# A nanobody interface on a death-on-curing family protein

The target was a death-on-curing family protein from Bacillota. Its site combined helical surfaces, a short strand with its adjoining loop, and the C-terminal tail.

Target sequence: MSKIQLVVEDVLYFHEEMERTSRMEKGVRDMGLLASAVNAPFQSFGGVELYPTLTEKAARLCYGIAKNHPFFDGNKRTALHSMLVFLAVNGCALEEEDAVLEEVIIDVAAGNMASDELAVWLGEKVRRREMEGMWHG

Starting nanobody (VHH): EVQLVESGGGLVQPGGSLTLSCAASGSSIFYYVMAWYRQAPGKKRELVAGIFGKRYTNYMDSVKGRFTISRDNAKNSVYLQMNSLRAEDTAVYYCAAERLAYPDLGDYWGQGTLVTVSS

The predicted pose of the binder on its target:
Amino acid sequence: MSKIQLVVEDVLYFHEEMERTSRMEKGVRDMGLLASAVNAPFQSFGGVELYPTLTEKAARLCYGIAKNHPFFDGNKRTALHSMLVFLAVNGCALEEEDAVLEEVIIDVAAGNMASDELAVWLGEKVRRREMEGMWHG
Amino acid sequence: EVQLVESGGGLVQPGGSLTLSCAASGSSIFYYVMAWYRQAPGKKRELVAGIFGKRYTNYMDSVKGRFTISRDNAKNSVYLQMNSLRAEDTAVYYCAAERLAYPDLGDYWGQGTLVTVSS
């Protein structure tokens, strides 16, 4: 089954909700860096995907938003939420507590966990969701 | 954690319409996959429709084109617009919320609202 890709507008929507519900500096700092982070999981070279598996794509999305800092504030939370939604639209969920997820995203943002390391970690934690069916955008 | 309260059920004739509402409190529905389930007497509970993110929905086949799920994050509410109702749609309808991170299917459930489609 082909994997569903999030678009920039999805991630903007997530960030806008966080702006509405919390005190944070608003706005997109760099739209180009946002687009780069959102598109990176589906990049290919010579017809070969750089991130072929679901967990590799999810990790790259999260890592890209956290490290590219496309927003003035809320980059960690937006990165984490985007990753969780990406997994969900593709029929999966991350089996882990919120507190651990917060520690993981802090490590990613601080440079203590690379994209490939996050992908391995996700592989240990991801499972199929019981709410089945084809999701339509 | 989230608490869910359904409303809008009632008696309606075949071909009629109803809107079900699900008001959430305790947590933002933004962090959940939101869904409507239904259970008719003597039958298993079944997923009717689900929604999460900006635009991602799914529907069971028998309701596709007749039912529309939607959400309003500012009101922390989810809706099910039910059109062209049939007798087979008679059931107790439940709102459910499943966490994105640590999911149980339907981790949180409302108490249900009865929809009766009868001549």

Residues were numbered sequentially along each chain, not by an antibody scheme. All structures and outcomes came from prediction, with nothing measured. Each round modified the current lead, initially the starting nanobody, and substitutions were carried forward only where stated.

## CDR2 at the N-terminal helix and CDR3 near the strand

Round 1 combined G53->R and K54->G in CDR2. The glycine had grazed target Y13 and F14, and the lysine had rested against Y13. The variant fell far short of the current lead in predicted binding. It could not be placed reliably on the target, so its contacts offered no explanation. Crowding at position 53 or added flexibility at 54 may have contributed.

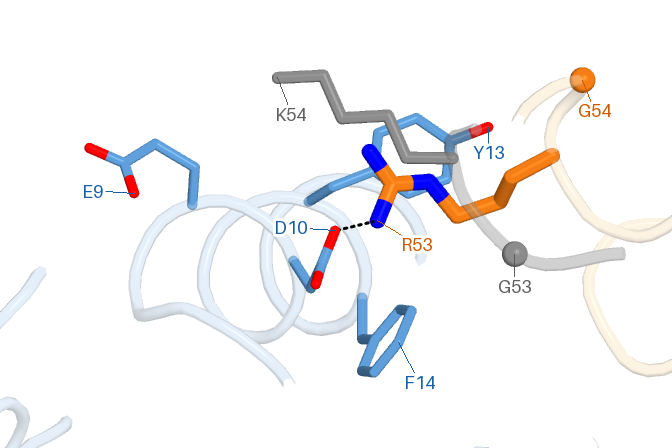
G53->R and K54->G near target D10, Y13 and F14, with old side chains gray, new ones orange and target residues blue. These views use one predicted model apiece and draw its polar contacts as dashes; the text follows the consensus of the predictions, so the two can differ.

Round 2 made Y102->T in CDR3, where tyrosine had lain against target E95 and E96. Under this substitution, predicted affinity held about steady. Threonine touched E96 and formed a main-chain hydrogen bond with target L94, suggesting that the aromatic ring was dispensable.

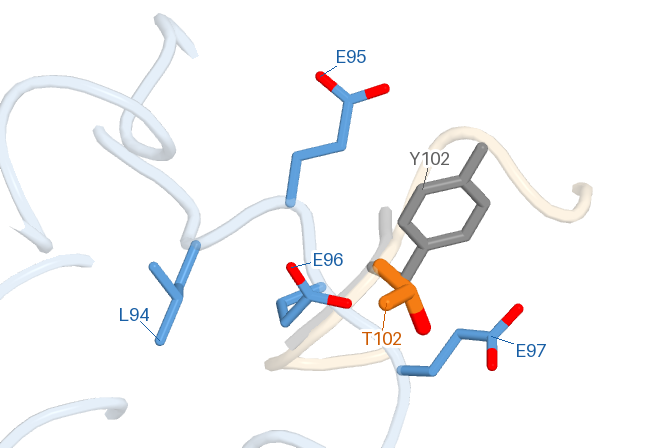
Y102->T beside target L94, E95, E96 and E97.

Round 3 introduced L100->V in CDR3. Leucine had contacted target L84 and made a backbone hydrogen bond to R129. Owing to the substitution, the modelled complex weakened. Valine kept those interactions and added target V85, but binder A101 lost target L84 and binder R55 lost target G137. The shorter, β-branched side chain may have seated the loop less well.

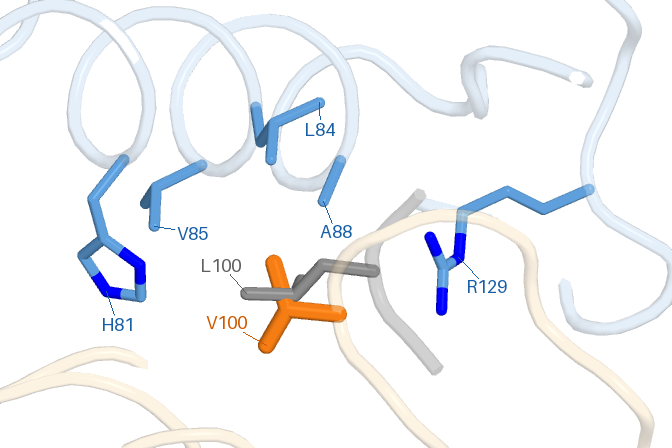
L100->V among target H81, L84, V85, A88 and R129.

Round 4 tested K54->P, replacing the lysine that lay against target Y13. Against the current lead, the predicted advantage went to the variant, and K54->P was carried forward. Proline contacted target D10, Y13 and F14. Its compact ring probably fitted this partly aromatic helix face while restraining the CDR2 turn.

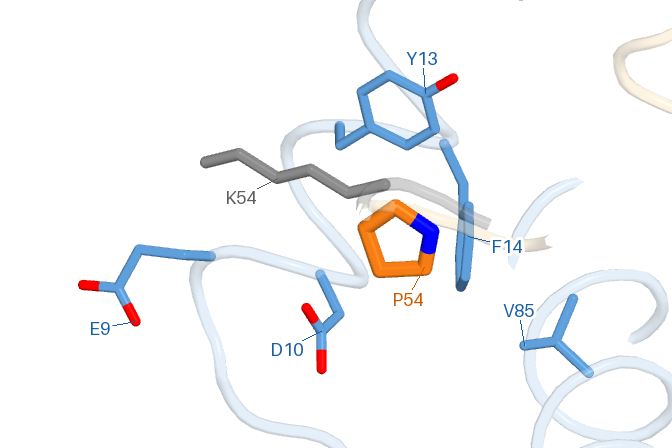
K54->P beside target D10, Y13 and F14.

Round 5 made R55->Y in CDR2, where arginine had formed a salt bridge with target D10 and touched G137. Following the substitution, predicted binding was reduced. Tyrosine retained only the G137 contact, and binder Y31 parted from target H81. The likeliest cause was the loss of charge pairing with D10, which a neutral ring could not supply.

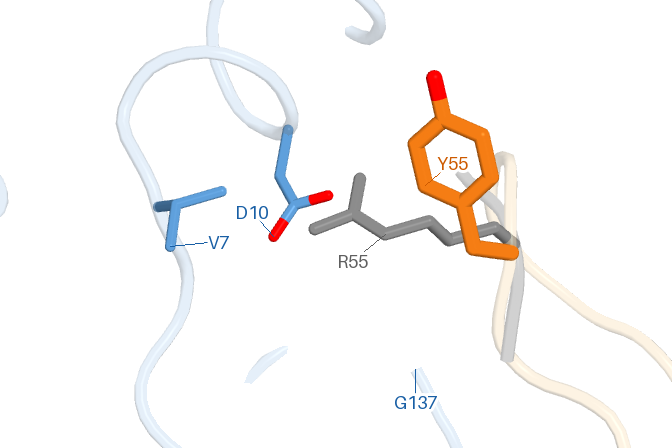
R55->Y with target V7, D10 and G137.

Round 6 introduced Y102->G. In the current lead, tyrosine touched target E95, E96 and E97, and its backbone bonded to that of L94. With glycine in place, computed binding was greatly enhanced, and this variant became the current lead. G102 formed main-chain hydrogen bonds with target L94 and E96. Binder L47 and N58 gained contacts with target M134, although some CDR2 contacts lapsed, including the bond from T57 to target H136. Since threonine had made little difference, the benefit plausibly came from glycine's minimal size or backbone freedom.

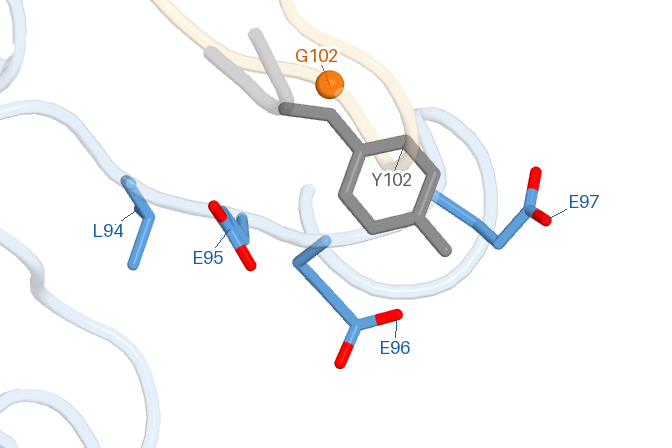
Y102->G alongside target L94, E95, E96 and E97.

## The C-terminal tail and the acidic loop

Round 7 paired A35->L in CDR1 with I51->T in CDR2. The original residues had only brushed target M131 and W135, respectively. The variant roughly matched the current lead in predicted binding and was not retained. Leucine settled against M131, threonine made no persistent contact, and binder N58 lost its hydrogen bond to target M134. The substitutions could have been individually neutral or mutually offsetting.

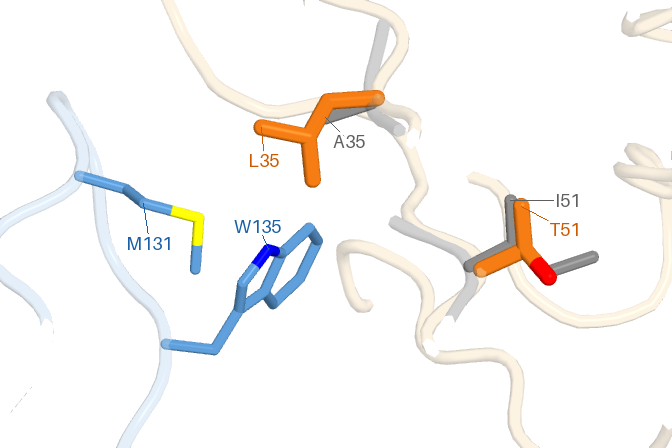
A35->L and I51->T near target M131 and W135.

Round 8 combined G102->Y and P103->D. Glycine had bonded to the target backbone at L94 and E96, while proline had leaned on E96 and E97. Under these substitutions, predicted affinity dropped sharply. Tyrosine preserved the backbone bonds and touched target A93, whereas aspartate found no stable partner. Restoring tyrosine probably undid the gain of round 6, which those bonds alone evidently did not explain. The acidic target loop may also have repelled aspartate.

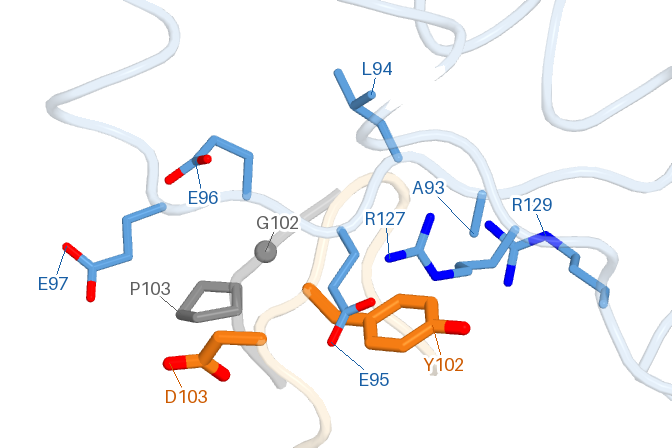
G102->Y and P103->D near target A93, L94, E96 and E97.

Round 9 made D107->I at a CDR3 position with no lasting target contact. The modelled complex remained about as stable as before, and the current lead was kept. Isoleucine reached target E130 and M131, and binder V33 and A35 gained tail contacts. Losses elsewhere, at target M134 and F14, may have cancelled any benefit.

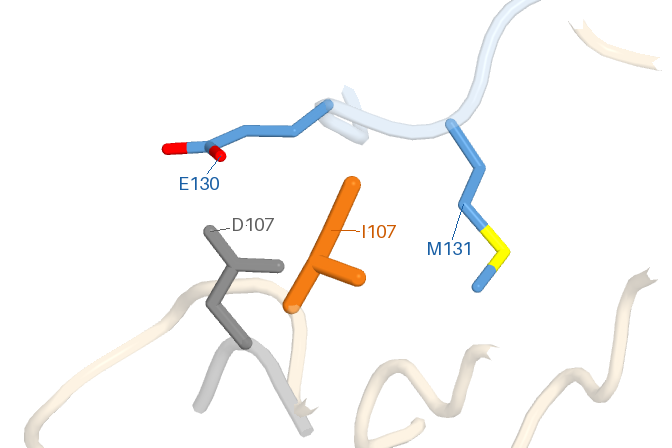
D107->I beside target E130 and M131.

## The helical faces and their borders

Round 10 tested G53->K, where glycine had made marginal contact with target F14 and V85. In predicted binding, the advantage lay with the current lead. Lysine formed a salt bridge with target D10 and touched F14, but neighbouring binder P54 lost its contacts with both. Consistent with round 1, a long side chain here appeared to disturb the fit of CDR2, even with a complementary charge.

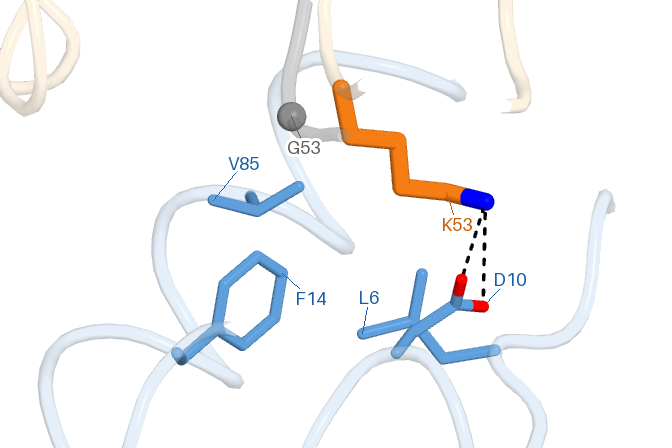
G53->K among target L6, D10, F14 and V85.

Round 11 combined Y31->R in CDR1 with P103->N. Tyrosine had contacted target H81, and proline target E96 and E97. Following these substitutions, predicted binding was greatly reduced. Arginine paired with target D98, and asparagine hydrogen-bonded to the backbone of E97, while binder P54 again lost target D10 and F14. The new polar interactions apparently did not repay the disrupted packing, although the effects of the two substitutions could not be separated.

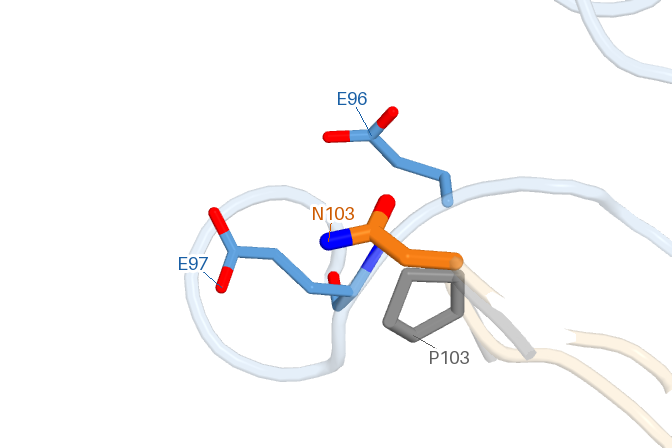
P103->N beside target E96 and E97.

Round 12 paired F52->A in CDR2 with A101->S in CDR3. Phenylalanine had contacted target A88, V89 and W135, and alanine target L84 and L94. With both applied, expected binding was enhanced, and both were carried forward. A52 retained only W135, and S101 kept the same partners as alanine. Binder V33 and A35 gained target M131, and binder Y56 regained G137. Removing the ring may have let the tail settle differently, but neither substitution was tested alone.

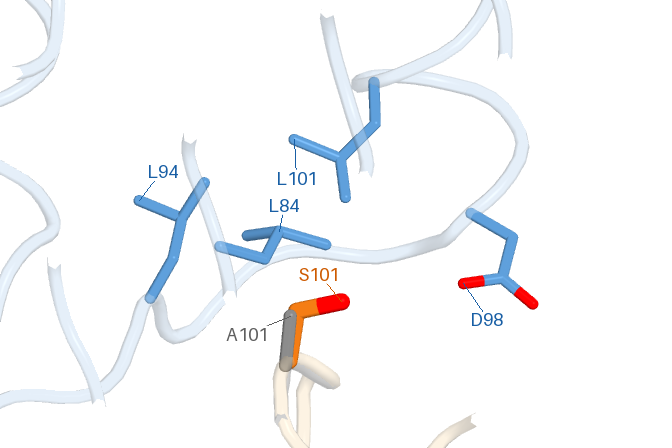
Binder A101->S with target L84, L94, D98 and L101.

Round 13 made P103->R, where proline now touched only target E97. The variant performed on a par with the current lead in predicted binding and was not adopted. Arginine lay along target E96 and E97 without forming a salt bridge, and binder L105 lost target E95, suggesting a roughly even exchange.

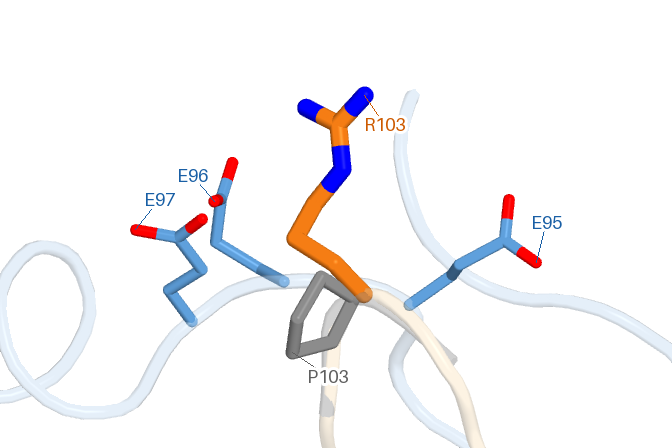
P103->R alongside target E95, E96 and E97.

Round 14 combined Y56->I in CDR2 with L100->V. Tyrosine had contacted target I4, L6, V89 and G137 and hydrogen-bonded to D10. Leucine had touched target L84 and V85, with a backbone bond to R129. Under this pair, computed affinity fell steeply. Isoleucine gained target W135 but lost I4, G137 and the D10 hydrogen bond, while valine touched L84 and A88 without bonding to R129. L100->V had already been unfavourable alone, and losing tyrosine's reach and hydroxyl probably added to the cost.

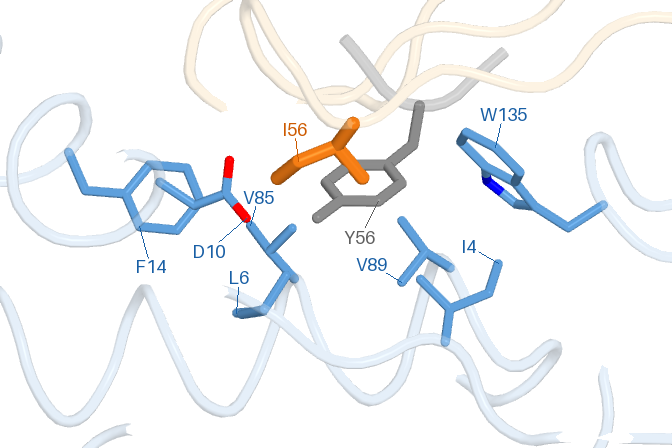
Y56->I among target I4, L6, D10, V89 and W135.

Round 15 introduced V33->W in CDR1, where valine had sat against target M131 and W135. Owing to this substitution, the predicted complex weakened. Tryptophan kept only W135, binder A35 lost target M131, and binder L100 lost target V85 and its bond to R129. The indole was probably too bulky for the space beside the tail.

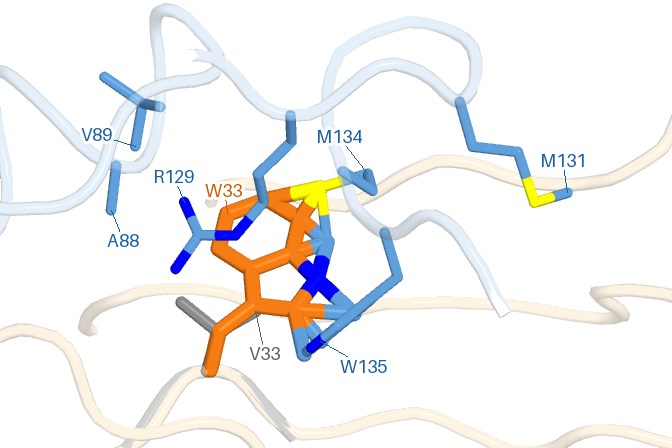
V33->W near target R129, M131 and W135.

## The interface as a whole

The best design overall emerged from round 12 and carried F52->A, K54->P, A101->S and Y102->G. Its interface was modelled with confidence, and its predicted binding far exceeded that of the starting nanobody.

Final sequence: EVQLVESGGGLVQPGGSLTLSCAASGSSIFYYVMAWYRQAPGKKRELVAGIAGPRYTNYMDSVKGRFTISRDNAKNSVYLQMNSLRAEDTAVYYCAAERLSGPDLGDYWGQGTLVTVSS

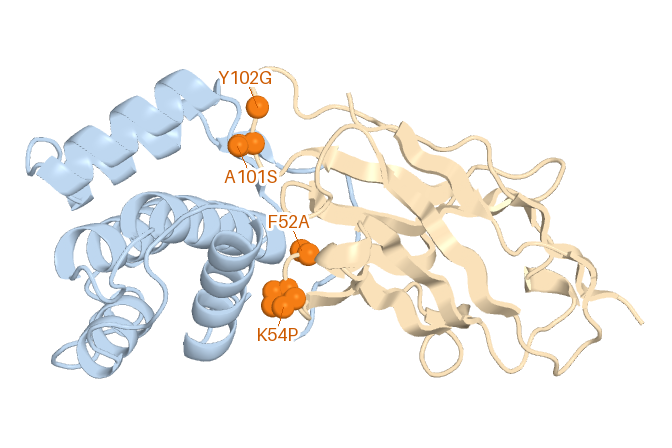
The final complex, with the target pale blue, the binder pale orange and side chains that differ from the start as orange spheres.

At the target's N-terminal helix, the predictions favoured a compact CDR2 turn with binder G53 and P54, followed by R55 and Y56 to engage target D10 through a salt bridge and a hydrogen bond. Binder F30 and N73 also contacted this helix but were never varied. In CDR3, they favoured leucine over valine at binder position 100, against target L84 and V85, and glycine at 102 beside the backbone of target L94 and E96. Proline and arginine served about equally at binder position 103. Near target M131 and W135, the modest hydrophobic side chain of binder V33 was preferred, and binder A52 was favoured together with S101.

The predictions argued against bulky residues at binder positions 33 and 53, loss of the positive charge at 55 and, less certainly, aspartate or asparagine at 103. Extra hydrophobic contact with the tail from binder positions 35 or 107 brought no clear gain, and new salt bridges did not help when existing packing was lost alongside them.